Changing a minibinder against a Saprospiraceae orphan protein

The site on this orphan protein from a Saprospiraceae bacterium posed a problem of mixed chemistry. Its strands exposed aliphatic and aromatic side chains among acidic and basic ones, so a partner had to cover greasy surface without stranding charges. All structures and binding outcomes here were computed, and none came from an assay.

Target sequence: MNFIKLCLVSLLTGWWMVPTNLVKHDLHLSKTELAVNAEDQAIQMSLHIYTDDLERAIEQMNGATDLKISTEHEKEEAVQWIYDYLSAHLQLTVDGEAKPFDWVGKEPTSDFQAIWVYLEIPGIAAVKDLQVKYDVLMELYDDQRNILMVLDSAGKRTYHLFEPKQKSIDISF

Starting binder sequence: MSKEEEAIERYRELFGNDNSGMFNDDDADLYRFLLEELIKKGIDEEEERTIIKIINKLVKEREERKQ

Folding the sequences together gives this model.
Amino acid sequence: MNFIKLCLVSLLTGWWMVPTNLVKHDLHLSKTELAVNAEDQAIQMSLHIYTDDLERAIEQMNGATDLKISTEHEKEEAVQWIYDYLSAHLQLTVDGEAKPFDWVGKEPTSDFQAIWVYLEIPGIAAVKDLQVKYDVLMELYDDQRNILMVLDSAGKRTYHLFEPKQKSIDISF
Amino acid sequence: MSKEEEAIERYRELFGNDNSGMFNDDDADLYRFLLEELIKKGIDEEEERTIIKIINKLVKEREERKQ
């Protein structure tokens, strides 16, 4: 029985699909949610990233340590360094033009293992073609995966999986 | 409430994000997408294992939200 059938049987019968000893490895995954919001005339994004992975990536990028993201002792430079890191690894080309995003804010998840980062590209009410490069953390981890969810105006969600072999996708609206 | 906090709440509402983890209840179609990716990858054991880890995280987060 291949892994697909094992996954389905485990979900239906309550079996654990993966032995618990395999779950001991860290999951290397990020997720970005994206909407073209005609009412706000912006592309709006929410990005989930594990804090320990992000701090390690920033250390590799510029040598900074001890950032203490999401604590009362968070370094004042942390927001700028997170922005610089994300700008290098999440890049949007809107109708053939590269568009930088603006910082909106960030907050920790309730268990403090990760943050949500909120970003926007203003002045955009409609998009015909969007190219996304999304290689966050792929410089650190061969098994990194990044998920992009696109929310359309009808509330429909579509998903895209990025991997080291395919760091960019084209989306037609 | 600050302007940043107001903006964050608007983003949470837009995406259905309750700040409990990476996935939310509105990601129901994500499970189908991941199963389709498994089928496409076929015999590549490294890709199958990676996608299974993602599915397990999704299922775990949904179970934790039900508590």

The binder had 67 residues, with three helices and a long loop after the first. Each step changed the parent, meaning the best design up to that point.

Step 1. Binder Arg12 to Asn and Asp27 to Leu together made predicted affinity fall sharply. In the parent, Arg12 on helix 1 formed a salt bridge with target Glu107, while Asp27 in the loop paired with target Lys31 and Arg157 and hydrogen-bonded to Tyr159. The variant could not be placed reliably. Losing both charges was a plausible cause, though their shares were unknown.

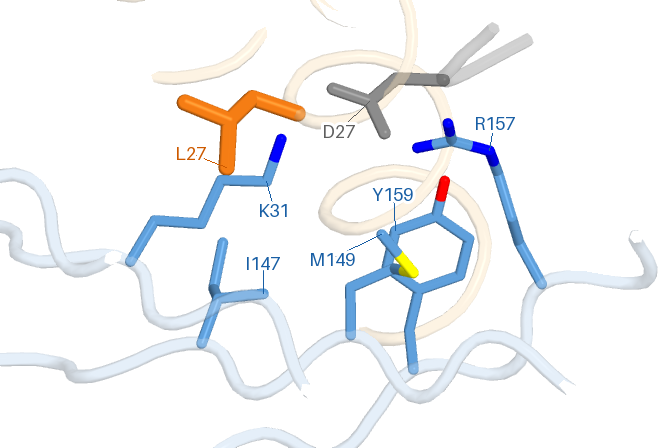
Binder Asp27 to Leu, overlaid on the parent's pose near target Lys31, Arg157 and Tyr159, with the old side chain gray, the new one orange and target residues blue. In every panel, a dashed line is a polar contact in that particular model; the text follows the consensus of the predictions, so the two can differ.

Step 2. Binder Met22 to Trp brought a large fall in predicted affinity. This loop methionine lay against target Leu29, Lys31, His48 and Tyr50. Tryptophan kept those neighbors and added contact with target Ser30 and a hydrogen bond to Tyr50, but binder Asp26 lost its hold on target Arg157. The rigid ring may have fitted only at the expense of the rest of the loop.

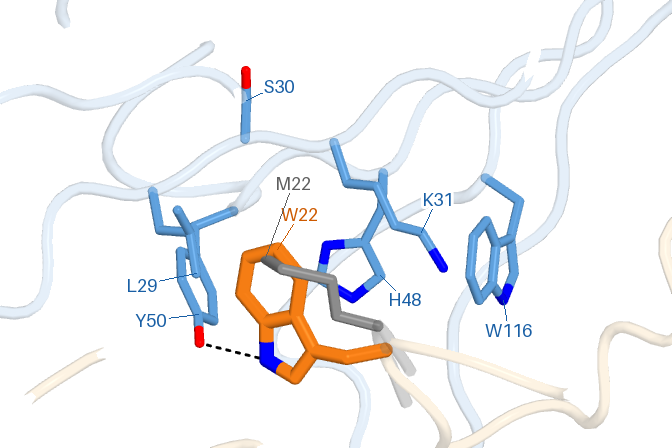
Binder Met22 to Trp among target Leu29, Lys31, His48 and Tyr50.

Step 3. With binder Asp29 to Phe and Leu30 to Arg, both in helix 2, predicted affinity fell steeply. Leu30 had rested on target Tyr159, whereas arginine only grazed target Lys24. Position 29, already marginal, made no lasting contact as phenylalanine, and the binder shifted. Replacing a nonpolar partner of the tyrosine ring with a charge probably hurt, but neither change was tried alone.

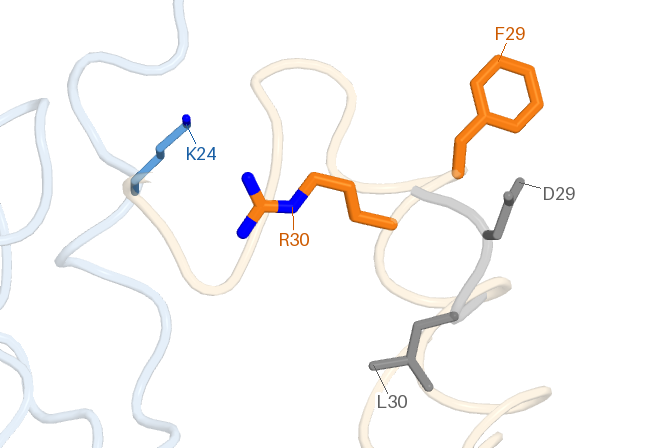
Binder Asp29 to Phe and Leu30 to Arg near target Lys24, with the parent overlaid on the new pose.

Step 4. Binder Glu4 to Leu lowered predicted affinity greatly. Glutamate, near the start of helix 1, had touched target Gly105; leucine found no stable partner. The binder moved, separating its Tyr11 from target Val104 and its Asp26 from target Arg157. This exposed edge seemed to suit a polar side chain, although so small a contact hardly explained the size of the fall.

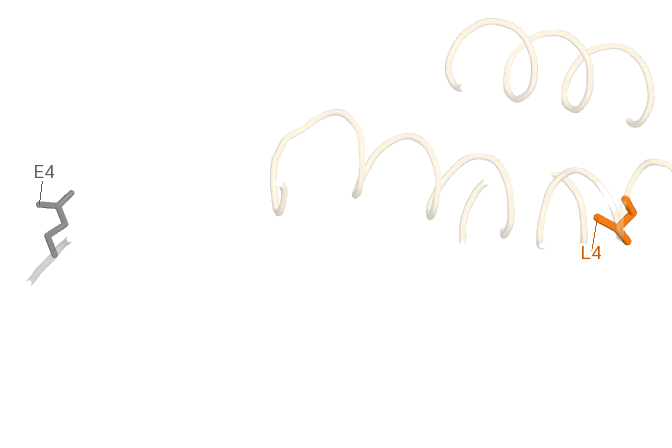
Binder Glu4 to Leu, with the parent overlaid on the new pose and no target residue close enough to draw.

Step 5. Binder Glu37 to Asp, in helix 2, sent predicted affinity far down. The shorter acid lost only a glancing contact with target Leu161, yet the pose shifted, and binder Met22 gave up target Leu29 and its backbone hydrogen bond to Lys31. The local contacts did not account for this; aspartate's weaker helix propensity may have contributed.

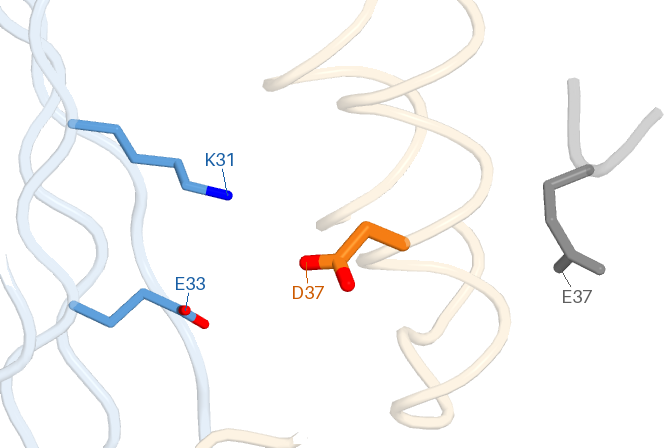
Binder Glu37 to Asp with target Lys31 and Glu33, the parent overlaid on the new pose.

Step 6. After binder Phe23 to Ile, predicted affinity fell a long way. Both side chains lay against target Lys31. However, binder Met22 lost its backbone hydrogen bond to that lysine, and binder Asp26 lost its salt bridge to target Arg157. A flat ring perhaps supported the loop in a way that a branched side chain could not.

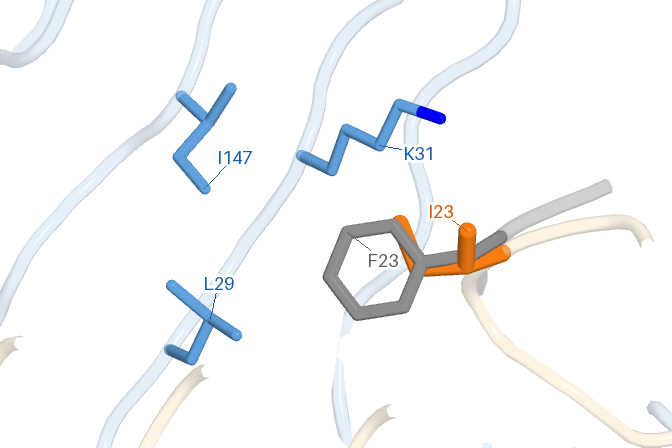
Binder Phe23 to Ile beside target Leu29, Lys31 and Ile147.

Step 7. Binder Met22 to Ser with Ile52 to Tyr produced a steep fall in predicted affinity. Serine only brushed target His48 and Tyr50. Binder Phe23 picked up target Leu29 and His48, while binder Asp26 came away from target Arg157. Position 52, in helix 3, stayed off the target throughout. Alongside step 2, this suggested that position 22 wanted intermediate bulk, although tyrosine could also have disturbed the fold.

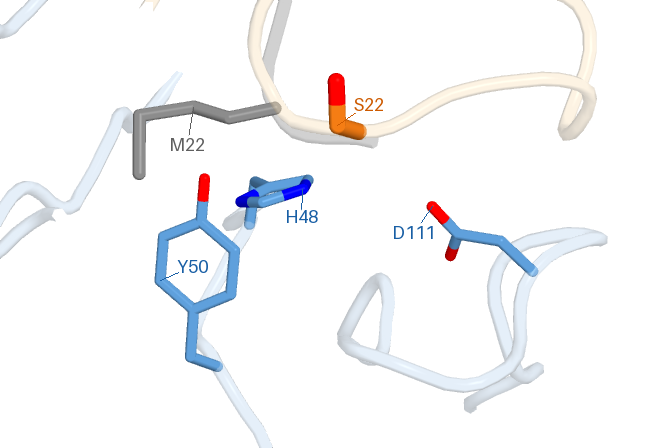
Binder Met22 to Ser near target His48 and Tyr50, with the parent overlaid on the new pose.

Step 8. Predicted affinity fell heavily with binder Arg12 to Pro and Ile52 to Arg. No dependable pose emerged. Proline removed the charge that paired with target Glu107 and probably disrupted helix 1, while arginine replaced a nonpolar residue that may have supported the fold. Either could have been responsible.

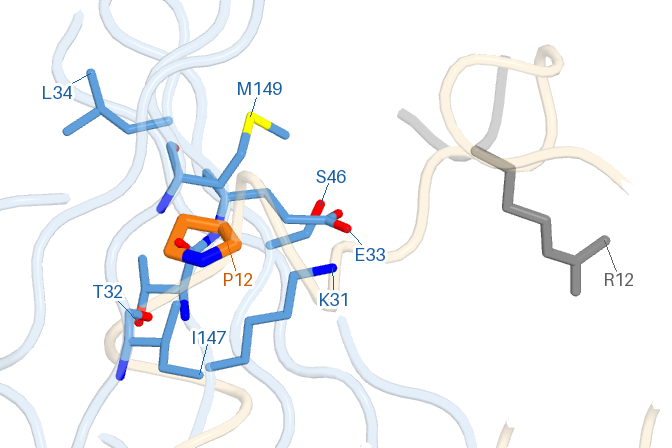
Binder Arg12 to Pro, overlaid on the parent's pose, with target Lys31, Glu33, Leu34 and Ser46 among the residues drawn.

Step 9. Binder Asn17 to Thr and Leu35 to Lys raised predicted affinity. In the loop, threonine kept asparagine's contact with target Trp116 and added a hydrogen bond to target Glu33, plausibly because it offers both a methyl and a hydroxyl. Position 35, in helix 2, made no stable target contact either way. The credit could not be divided, and both changes passed into the new parent.

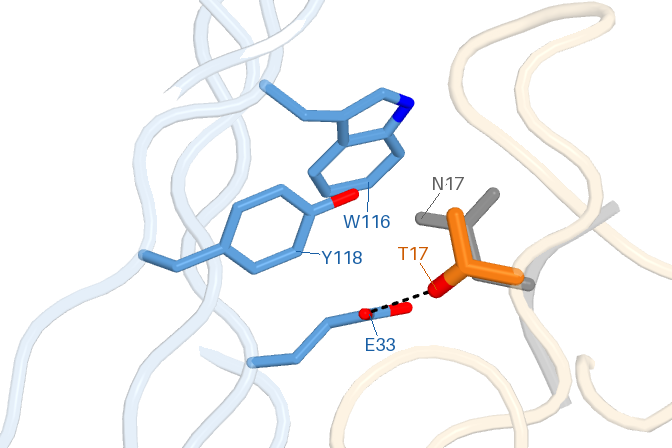
Binder Asn17 to Thr near target Glu33, Trp116 and Tyr118.

Step 10. Binder Asn19 to Ala caused predicted affinity to fall. The backbone hydrogen bond from this loop position to target Ser110 survived, but the one from binder Asp26 to target Arg157 did not. Asparagine may have helped set the loop's shape.

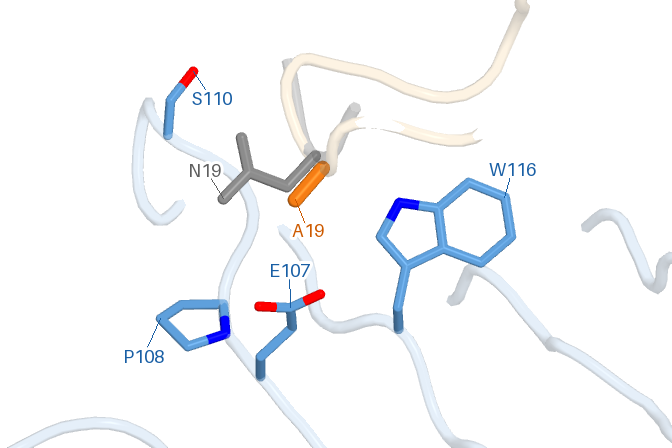
Binder Asn19 to Ala near target Pro108, Ser110 and Trp116.

Step 11. Binder Phe23 to Ala and Ile54 to Val gave a much lower predicted affinity. Alanine no longer reached target Lys31, and valine, in helix 3, kept target Leu29 but lost Arg145. The pose shifted, and binder Tyr11 lost its hydrogen bond to the target Leu119 backbone and gained one to Glu120. Both changes removed nonpolar bulk, and the result agreed with step 6 without isolating position 23.

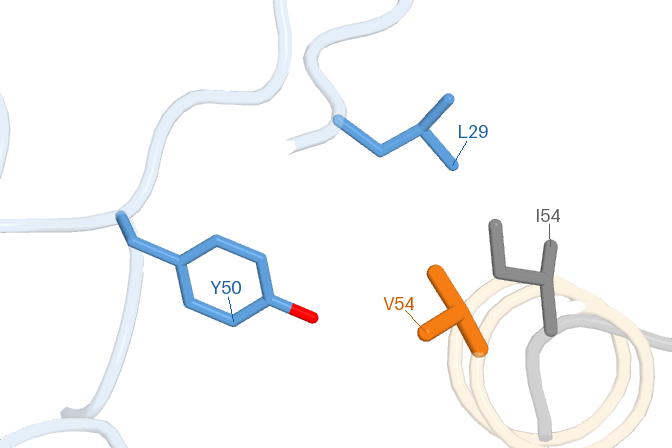
Binder Ile54 to Val near target Leu29 and Tyr50, with the parent overlaid on the new pose.

Step 12. Binder Asn24 to Asp and Asp26 to Glu drove predicted affinity sharply lower. Asn24 had skimmed target Glu33 and Arg157, and Asp26 had held that arginine through packing, a salt bridge and a backbone hydrogen bond. Neither replacement stayed in contact, and the binder shifted. A new acid near target Glu33 may have been repelled, though the effects could not be separated.

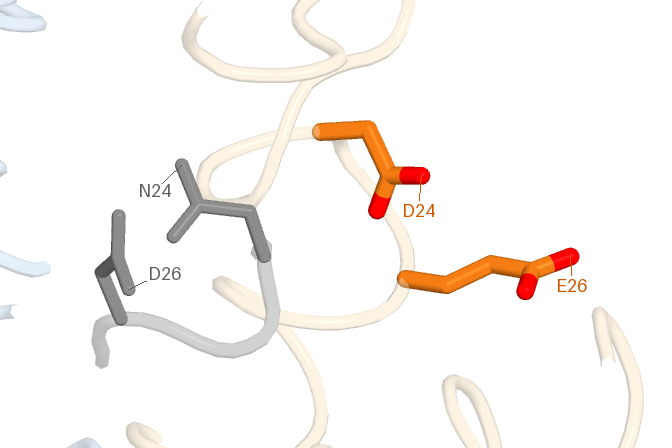
Binder Asn24 to Asp and Asp26 to Glu, with the parent overlaid on the new pose and no target residue near enough to draw.

Step 13. Binder Glu4 to Ala with Asn19 to Ala led to a large fall in predicted affinity. Ala4 lost glutamate's contact with target Gly105 and its hydrogen bond to the Lys106 backbone. Ala19 gained contacts with target Thr109 and Ser110, but binder Leu14 and Phe15 left target Leu151. Since Ala19 alone had cost less, losing Glu4 probably added to the damage, consistent with step 4.

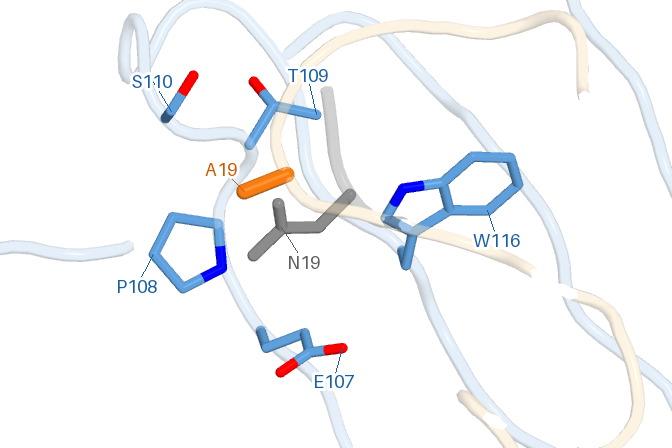
Binder Asn19 to Ala beside target Pro108, Thr109 and Ser110.

Step 14. Binder Phe15 to Tyr cut predicted affinity severely. Phenylalanine, on helix 1, had nestled among target Glu33, Leu34, Ala35, Gln44, Met45, Ser46 and Leu151. Tyrosine hydrogen-bonded to the backbone of target Glu33 and Gln44 and touched Met149, but lost much of that packing and the backbone hydrogen bond to target Arg157. The pocket apparently could not take a hydroxyl without displacing the ring.

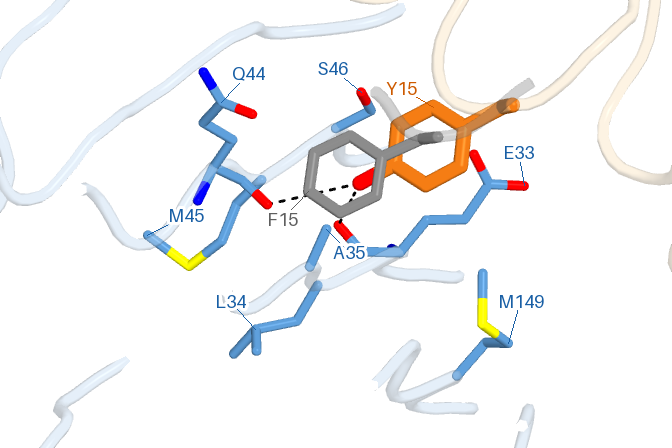
Binder Phe15 to Tyr among target Glu33, Leu34, Ala35, Gln44, Ser46 and Met149.

Step 15. With binder Thr50 to Ile, predicted affinity rose. Threonine, in helix 3, had rested against target Arg145, and isoleucine kept that contact while also reaching target Asp143. The larger nonpolar group probably covered the carbon portions of these charged residues better. This variant became the parent.

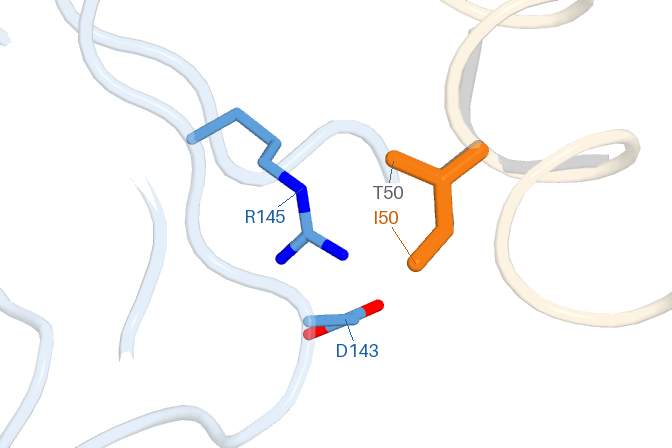
Binder Thr50 to Ile against target Asp143 and Arg145.

Step 16. Binder Tyr11 to Gln and Asp26 to Lys left predicted affinity about level. Glutamine retained target Gln44, Tyr118 and the hydrogen bond to the Leu119 backbone, though it lost packing on Met45, Val104 and Leu119. Lysine kept the packing and backbone hydrogen bond with target Arg157, without the salt bridge. That bridge therefore looked dispensable, unless the changes offset each other. The parent was kept.

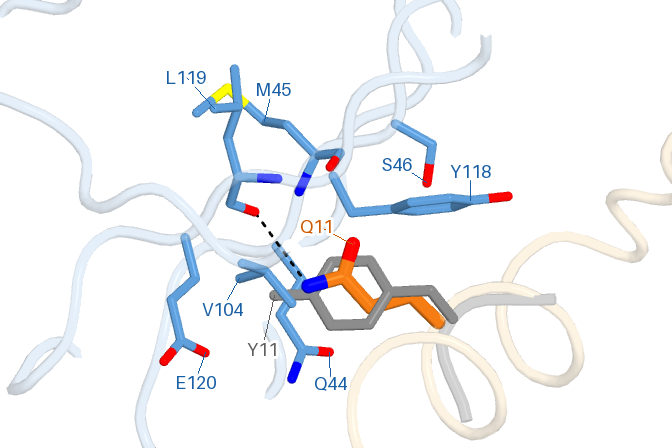
Binder Tyr11 to Gln near target Gln44, Val104, Tyr118 and Leu119.

The best design came from step 15 and carried Asn17 to Thr, Leu35 to Lys and Thr50 to Ile. Its predicted affinity was far above that of the start, and its interface was modelled with confidence.

Final binder sequence: MSKEEEAIERYRELFGTDNSGMFNDDDADLYRFLKEELIKKGIDEEEERIIIKIINKLVKEREERKQ

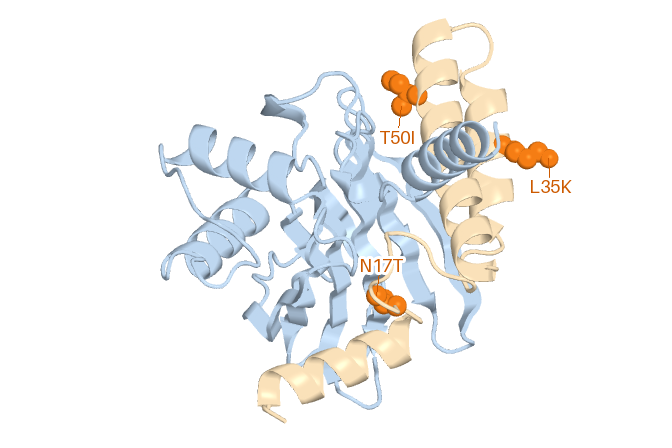
The whole final complex, with the target pale blue, the binder pale orange and the side chains that differ from the start as orange spheres.

The predictions favored a binder with phenylalanine at 15, filling the pocket by target Leu34, Ala35 and Leu151; flexible methionine at 22, over target Leu29, His48 and Tyr50; and an aromatic ring at 23, against target Lys31. They also favored glutamate at 4, asparagine at 19 and isoleucine at 50, the last beside target Asp143 and Arg145. Paired changes gave less certain support to binder Thr17 near target Glu33, Arg12 opposite target Glu107, Asp27 by target Lys31 and Arg157, and nonpolar Leu30 and Ile54. Binder positions 11 and 26 tolerated a joint replacement that preserved their hydrogen bonds to target Leu119 and Arg157. The models argued against a hydroxyl on the ring at 15, much larger or smaller residues at 22, a shorter acid at 37, and new local contacts gained by loosening the loop's hold on target Lys31 and Arg157.